# Side-chain substitutions in a minibinder directed at an actinomycete ROK family protein

The target was a ROK family protein from Actinomycetes, possibly a single domain of it.

Target sequence: MVRRRAGAGAAAIALIGSGVGACVDHGDILAEDRTSLALEWGHTTVQLRGRRCRCGSIGCLEAYAGAEALRERWREAGGPLPEDADDETALAALLAAAYPPPGGPAPDRIALSLLDETAECLGAALADLVNLFLPERILLGGWAGLLLGPHLLPEIRRYANEYALRHAAARTTIEMGRLGPDAVTVGAATLPLADFLTRGGSRPAPGPRPEGTGAPSRTATEAVRNRHRTRAS

Starting binder sequence: SELKELLYKMLEKYLKQYKVEEGAEEVVDLLKEIFDEVFEKAEKEGRDLYEVFDEVLDEIYEMFSDEERLFLKMIGFSAIFDVAQQ

This is the structural model for those sequences.
């Protein structure tokens, strides 16, 4: 009898880059039905009659928490930025203003307030993911998320707990998306991946394949074989 | 293409940002080869990059632990997302 593993691998990945998005992995509840759902989470409304989003809507999470939005909000608040600063430069400047090194200037109060508002928007929106999908884990990722998280994660967690249903929040952790303590684990996984691809999990067969019929291209299969040197013959 | 080059740049950035040193070259090269296929398939079929990448990962998912699979998804989805944002 095959038993369902409640919550094993059930996770949400919240991506903060220039914009904001999410992917929900339903886990391997059924071995045959593993899927991930890409969500337009960044375009859910966090503020009625709020900021205009570049998508054309009003009040999107992305208009508050994306790196592009943070650049615009920092500039609007009078934050010093080069005229041609890109999103990455702007985020670094905002974070440096909010969290200067020891012995440096006092933290910029406007930068801190902007980041607290951002943490609240993210927390509230993460609470929606918690309430709707009941994930066991939410991982914060994306290039901007990885820079914001070390500073904002405690407040993001606090806000998410305030906005989420209590029983759902109690079952969910919010974490930074990062490697475990041993990057060797990822490296060791390349051998199984290479072996799987060289053994033709999706080789061109006479008949069409079901889902996943996009069998690895000959190039990808060839590269794996060259790298792995398995008993491919 | 310009999108594929940007994707590879983002993959290298993420692996460096996670400070992965030993074995990282093989993981990066392998992900690049997988994404070569993902791009070709997505372009030819007009499909979403998230969907195609997830599909390819599902074909090999049993070879990885849940943590390894989440890590690969996090890196791949992060890179795809950044490319889509330009």
């Amino acid at each position: 009898m095959v038993r369902r593993r409640a919550g094993a691998g059930a996770a949400a990945i919240a991506l903060i880059g220039s914009g904001v998005g999410a992917c929900v992995d339903h886990g391997d509840i059924l071995a045959e039905d593993r899927t991930s759902l890409a969500l337009e989470w960044g375009h859910t409304t966090v503020q009625l009659r709020g900021r205009r989003c570049r998508c054309g809507s009003i009040g999107c999470l992305e208009a508050y928490a994306g790196a592009e939005a943070l650049r615009e909000r920092w500039r609007e608040a009078g934050g010093p930025l080069p005229e041609d600063a890109d999103d990455e430069t702007a985020l670094a400047a905002l974070l440096a203003a909010a969290y200067p090194p020891p012995g440096g200037p006092a933290p910029d109060r406007i930068a801190l307030s902007l980041l607290d508002e951002t943490a609240e928007c993210l927390g509230a929106a993460l609470a929606d993911l918690v309430n709707l999908f009941l994930p066991e884990r939410i991982l914060l990722g994306g290039w901007a998320g990885l820079l914001l998280g070390p500073h904002l994660l405690p407040e993001i967690r606090r806000y998410a707990n305030e906005y989420a249903l209590r029983h759902a929040a109690a079952r969910t952790t919010i974490e930074m998306g990062r490697l475990g303590p041993d990057a060797v684990t990822v490296g060791a996984a390349t051998l199984p991946l290479a072996d799987f691809l060289t053994r033709g999990g999706s080789r061109p067969a006479p008949g069409p394949r079901p889902e996943g019929t996009g069998a690895p291209s000959r190039t990808a299969t060839e590269a794996v074989r060259n790298r792995h040197r398995t008993r491919a013959s | 293409s310009e999108l594929k080059e940007l994707l590879y740049k983002m993959l290298e950035k993420y692996l460096k940002q996670y400070k992965v040193e030993e074995g990282a070259e093989e993981v990066v090269d392998l992900l690049k080869e997988i994404f070569d296929e993902v791009f070709e398939k997505a372009e030819k079929e007009g499909r979403d990059l998230y969907e195609v990448f997830d599909e390819v990962l599902d074909e090999i998912y049993e070879m990885f632990s849940d943590e390894e699979r989440l890590f690969l998804k996090m890196i791949g989805f992060s890179a795809i997302f950044d490319v889509a944002q330009q």

All structures and effects on binding described here were computed, not measured.

## Binder helices 1, 2 and 4

In round 1, p.Tyr18Lys in binder helix 1 gave a poorer predicted binder and was discarded. The model could not place either the starting design or the variant reliably on the target, so no contact explained the difference.

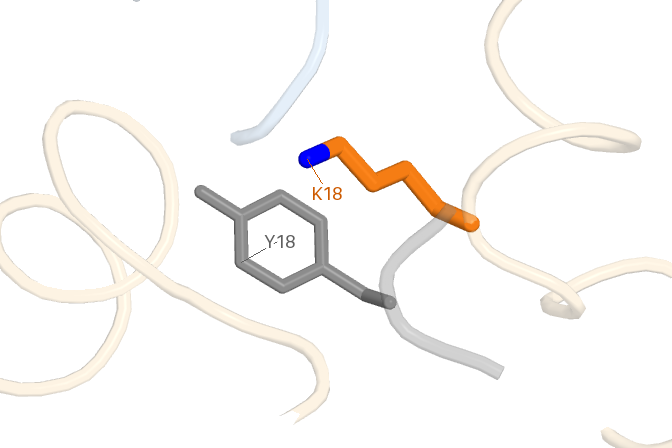
The p.Tyr18Lys site, with the old binder overlaid on the new pose, the old side chain gray and the new one orange; target residues, blue in close-ups, are too distant to appear. Only one of the repeated predictions is pictured each time, with dashes for its possible hydrogen bonds; the text goes by what most predictions agree on, which may be fewer bonds.

Round 2 combined p.Lys41His in helix 2 with p.Lys73Ala in helix 4, and the calculation disfavored the pair. Both substitutions removed a positive charge, but with the binding mode still undefined, neither could be tied to a target partner.

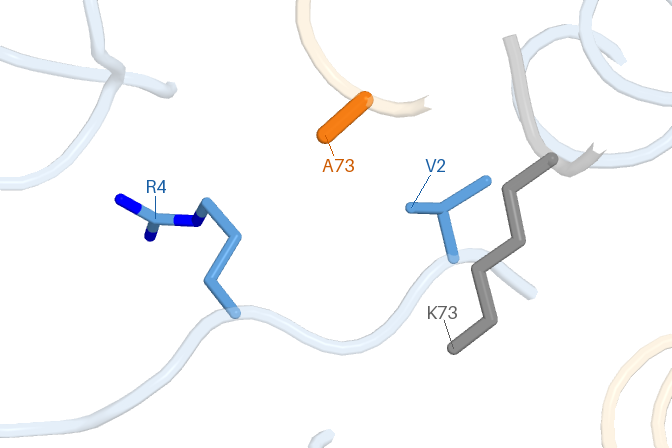
The p.Lys73Ala site with target Val2 and Arg4, the old binder overlaid on the new pose.

With p.Tyr18His and p.Ser78Ala (helix 4) in round 3, predicted affinity fell. Histidine kept an aromatic ring at position 18, but the placement remained too uncertain to interpret. The starting design was still the parent sequence.

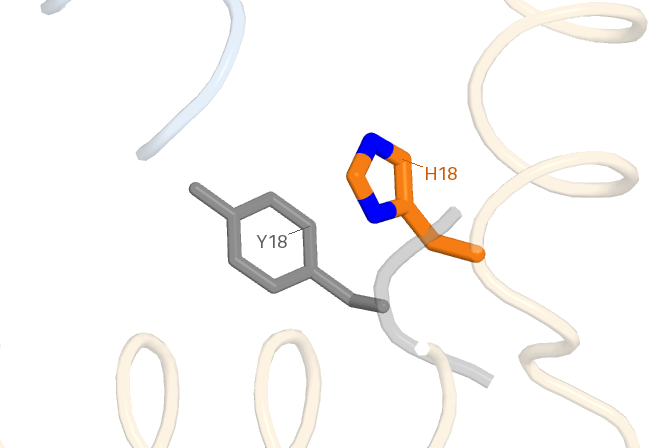
The p.Tyr18His site, with the old binder overlaid on the new pose and no target residue near enough to draw.

## Binder positions 61, 71 and 14

Round 4 introduced p.Tyr61Asp in helix 3 and p.Phe71Ala in helix 4, which together were predicted to be beneficial. A well-defined complex emerged, in which binder Asp61 formed a salt bridge with target Arg5 and Ala71 rested against target Leu179. A complementary charge, the removal of bulky rings, or both may have helped. The pair entered the parent sequence.

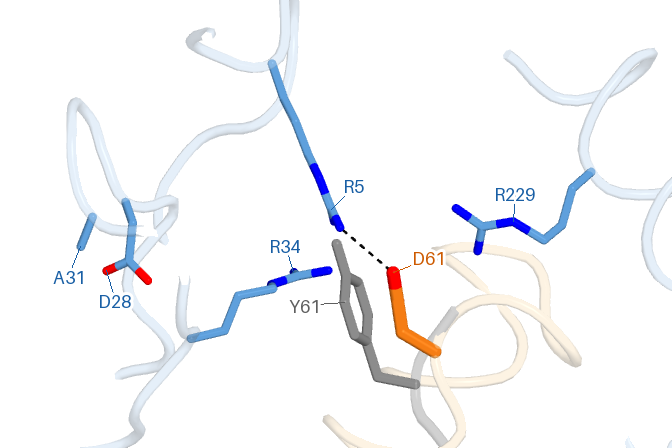
The p.Tyr61Asp site with target Arg5, Asp28, Ala31, Arg34 and Arg229.

In round 5, p.Tyr14Leu in helix 1 together with p.Ala71Glu was disfavored and was not retained. Binder Tyr14 had lain against target Gly142, Trp143 and Leu146, hydrogen-bonding to the Trp143 backbone. The variant docked differently, with Leu14 on target Ala188 and Glu71 reaching target Leu139 and Gly177 and bonding to the backbone of Arg178 and Leu179. Those new contacts may not have compensated for the lost tyrosine, or a charge may have been costly among leucines.

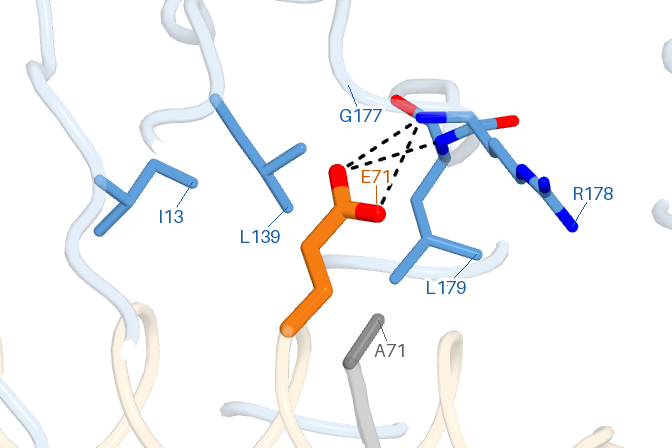
The p.Ala71Glu site with target Ile13, Leu139, Gly177, Arg178 and Leu179, the old binder overlaid on the new pose.

## Target residues 34–36 and the hydrophobic surfaces

The helix 3 substitution of round 6, p.Asp54Glu, was predicted to be neutral, and the parent sequence stood. Binder Asp54 had only grazed target Arg34 and Thr35, whereas the longer glutamate hydrogen-bonded to Ser36. As the binder shifted, however, its Gln17 left target Trp143 and Leu146 and its Tyr18 left Arg178, plausibly cancelling the gain.

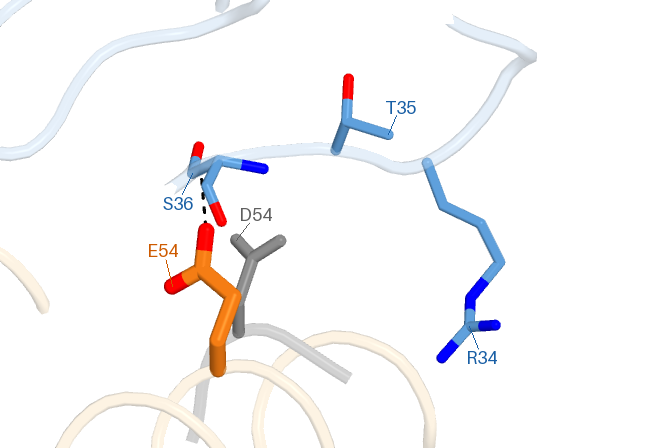
The p.Asp54Glu site with target Arg34, Thr35 and Ser36.

Round 7 paired p.Leu30Asp in helix 2 with p.Leu70Arg in helix 4 and produced a far poorer predicted binder, which was rejected. Binder Leu30 had contacted target Leu193, and Leu70 had covered target Ala11, Ile13 and Leu139. The variant had no reliable placement. Burying charges against such nonpolar surfaces is costly and was the likely cause, although the two effects could not be separated.

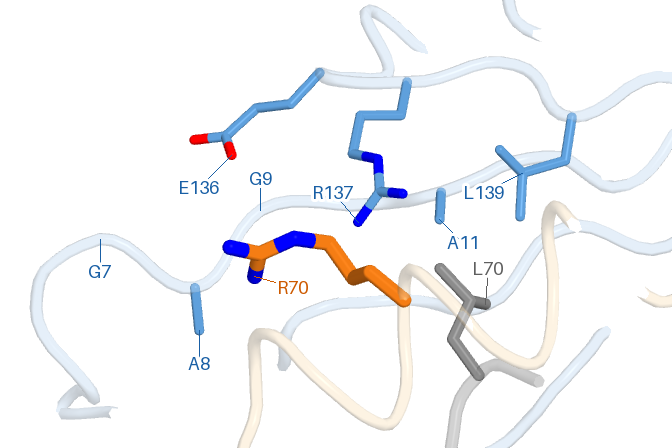
The p.Leu70Arg site with target residues including Ala11, Arg137 and Leu139, the variant overlaid on the earlier pose.

In round 8, p.Ile60Ala in helix 3 raised predicted affinity and was carried forward. Binder Ile60 had pressed against target Leu193, Phe196 and Leu197, while alanine only brushed Leu193. The binder shifted, bringing its Met63 onto target Pro192 and drawing Tyr18 away from Arg178. The smaller side chain may have allowed the helix to seat better, despite making less contact itself.

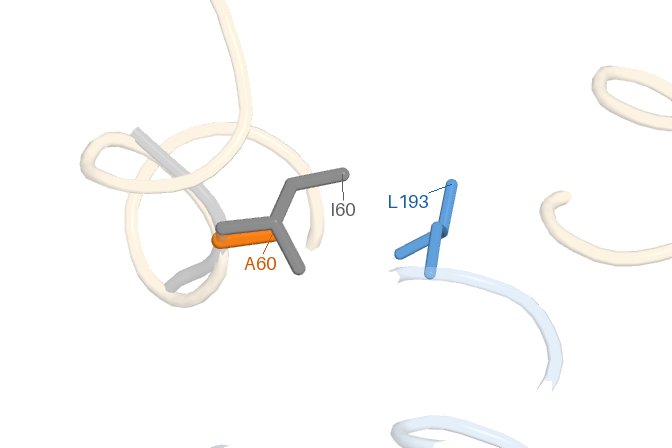
The p.Ile60Ala site with target Leu193, the old binder overlaid on the new pose.

For p.Asp54Met and p.Leu72Phe (helix 4), tested in round 9, predicted affinity fell sharply. In the parent sequence, binder Asp54 now touched target Thr35 and hydrogen-bonded to the Ser36 backbone, and Leu72 lightly met target Val186. The variant lacked a well-defined complex and was dropped. Methionine is a poor substitute for a hydrogen-bonding carboxylate, and phenylalanine may have crowded its site, but neither was tested alone.

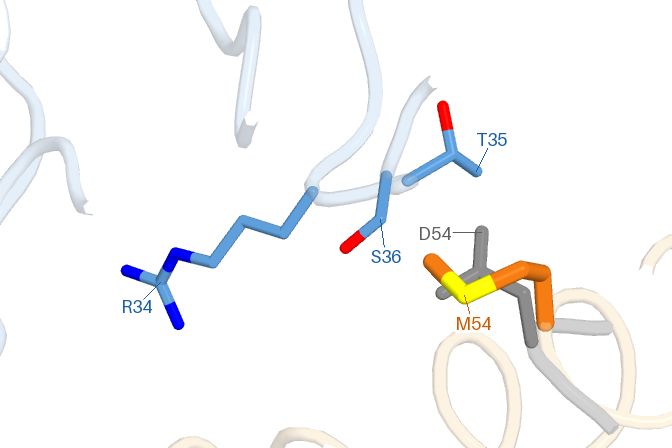
The p.Asp54Met site with target Arg34, Thr35 and Ser36, the variant overlaid on the earlier pose.

## The target surfaces around Trp143 and Phe196

Round 10 brought p.Gln17Leu in helix 1 and p.Met63Phe in helix 3, a combination favored by the calculation. Binder Leu17 gave up the glutamine's hydrogen bond to the target Trp143 backbone but extended its packing from Trp143 and Leu146 to Leu147. Phe63 kept the methionine's contacts with target Leu193 and Phe196, though not Pro192, and a shift took binder Phe64 off target Ala189. Better matching of nonpolar surfaces was a reasonable explanation at either site. Both substitutions were kept.

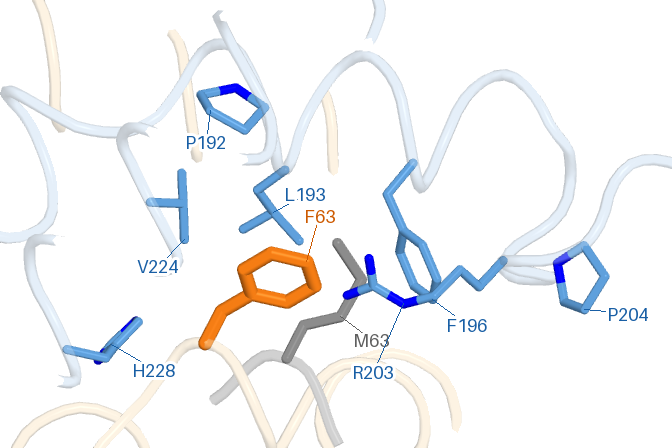
The p.Met63Phe site with target residues including Pro192, Leu193 and Phe196.

In round 11, p.Tyr14Phe with p.Glu59Ile (helix 3) was predicted to be strongly deleterious and was discarded. Binder Glu59 had made only slight contact with target Phe196, whereas Tyr14 had both packed against Trp143 and bonded to its backbone. The variant could not be placed with confidence. Phenylalanine, like leucine earlier, lacks the hydroxyl, which suggested that this group mattered, although each replacement came with a second substitution.

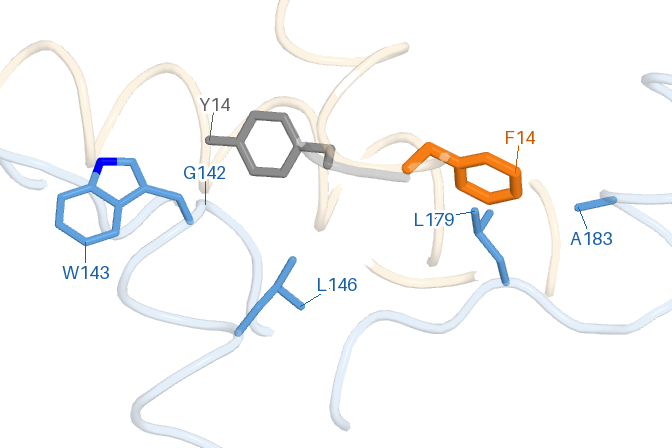
The p.Tyr14Phe site with target Gly142, Trp143, Leu146, Leu179 and Ala183, the variant overlaid on the earlier pose.

Round 12 restored two starting residues through p.Leu17Gln and p.Asp61Tyr, giving a much poorer predicted binder. Binder Gln17 regained its bond to the target Trp143 backbone but lost Leu147. Neither residue at position 61 held a steady target contact, and binder Glu68 came close to the like-charged target Asp182. Lost packing and added repulsion may have contributed, but hardly explained so large a fall. Leu17 and Asp61 remained in the parent sequence.

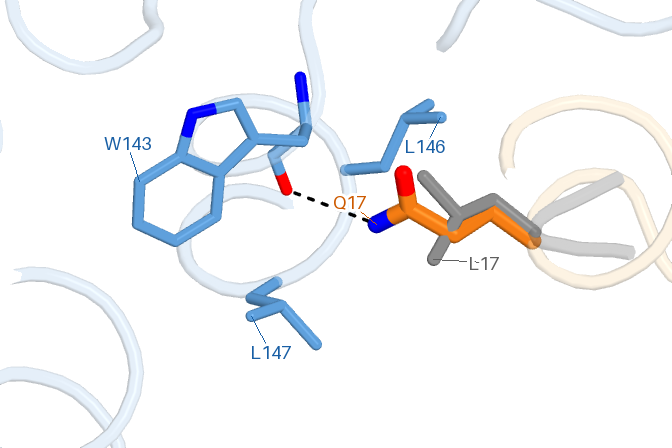
The p.Leu17Gln site with target Trp143, Leu146 and Leu147.

## Binder helix 4 and its target partners

Round 13 exchanged two acids for amides, p.Asp29Asn in helix 2 and p.Glu68Gln in helix 4, and predicted affinity rose. Binder position 29 had no stable target partner before or after. Gln68 preserved the glutamate's packing on target Asp182 and Val186 and added hydrogen bonds to Thr185 and the Asp182 backbone. In the shifted complex, binder Asp61 also formed a salt bridge with target Arg34. A neutral hydrogen-bond donor beside an acidic residue was the more evident explanation, though it was not isolated. Both were adopted.

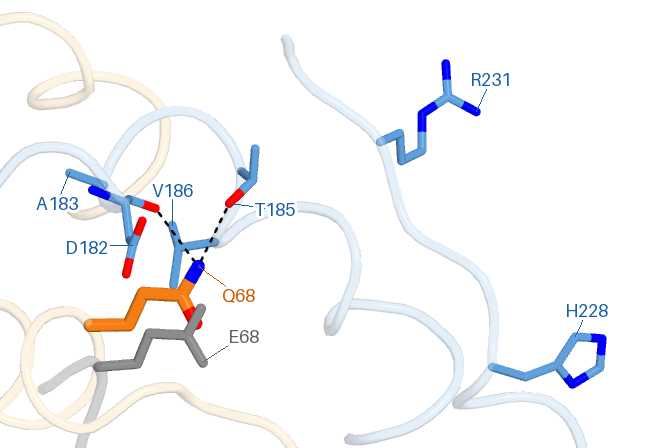
The p.Glu68Gln site with target residues including Asp182, Thr185 and Val186.

In round 14, the calculation strongly disfavored p.Arg69Gln with p.Lys73Leu, both in helix 4, and they were dropped. Binder Arg69 had lain against the like-charged target Arg34, while Lys73 had formed a salt bridge with target Asp25 and a hydrogen bond with Ser36. Both replacements contacted target Arg5 instead, and binder Glu21 lost its hold on target Arg178 and Leu179. Losing the lysine's polar contacts probably outweighed any relief of repulsion.

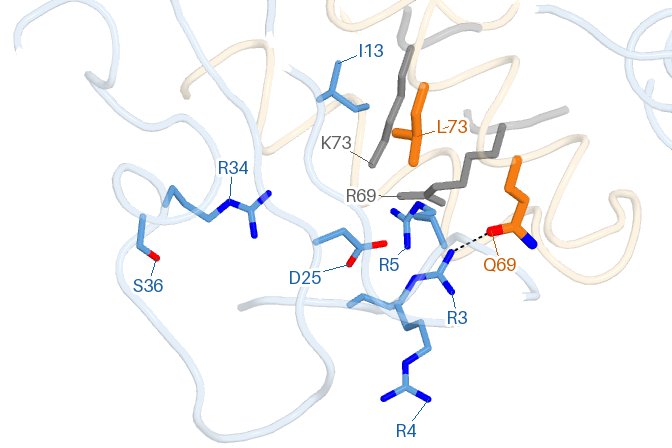
The p.Lys73Leu and p.Arg69Gln sites with target residues including Arg5, Asp25, Arg34 and Ser36.

Round 15 tested p.Ala71Met, which left predicted affinity essentially unchanged and was not taken up. Methionine kept the contact with target Leu179 and reached Ala183, but binder Leu72 and Ile75 lost their contacts with target Val186 and Leu179, respectively. The site appeared to accept a longer nonpolar side chain by trading one contact for another.

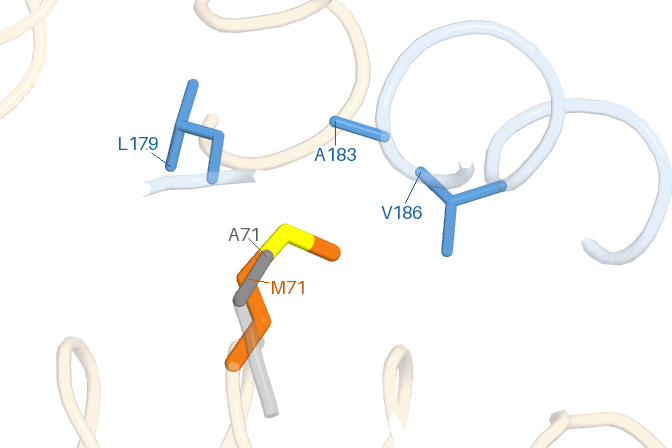
The p.Ala71Met site with target Leu179, Ala183 and Val186.

In round 16, p.Arg69Trp was predicted to be deleterious and was set aside. The tryptophan left target Arg34 for Arg5 and Asp25, and binder Asp54 lost its contacts with target Thr35 and Ser36. Neither neutral replacement of Arg69 had helped, suggesting that its packing was worth more than the apparent charge repulsion cost.

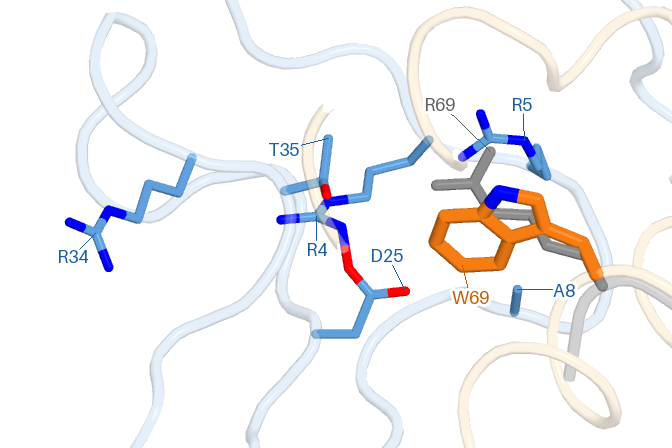
The p.Arg69Trp site with target residues including Arg5, Asp25, Arg34 and Thr35.

## The interface as a whole

The best design was that of round 13, a far better predicted binder than the start, with a confidently modelled interface. It carried p.Gln17Leu, p.Asp29Asn, p.Ile60Ala, p.Tyr61Asp, p.Met63Phe, p.Glu68Gln and p.Phe71Ala.

Final binder sequence: SELKELLYKMLEKYLKLYKVEEGAEEVVNLLKEIFDEVFEKAEKEGRDLYEVFDEVLDEADEFFSDEQRLALKMIGFSAIFDVAQQ

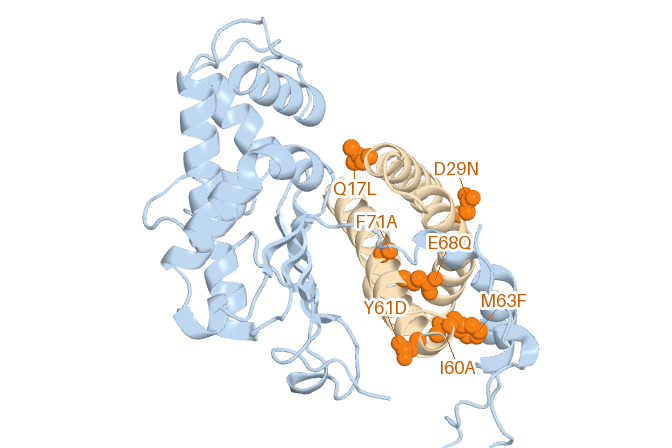
The final complex, with the target pale blue, the binder pale orange and side chains that differ from the start as orange spheres.

The predictions favored nonpolar coverage of the target's exposed hydrophobic surfaces. Binder Tyr14, with its hydroxyl, and Leu17 met target Trp143 and Leu146. Leu30 and Phe63 lay along the target helix spanning Val186 to Phe196, with a small residue preferred at binder position 60. Leu70 and Met74 covered target Leu139 and its neighbors, Phe77 and Phe81 lay on the adjoining strands, and either alanine or methionine served at position 71 against target Leu179.

At polar sites, the favored binder residues were Lys73 facing target Asp25, an acid at 54 by Ser36, Asp61 and Arg69 beside Arg34, and a neutral amide at 68 next to Asp182. The calculations argued against charges at binder positions 30 and 70, removal of the Tyr14 hydroxyl, nonpolar residues at 54 and 73, and tryptophan at 69. Of these cautions, only the last rested on a substitution tested alone.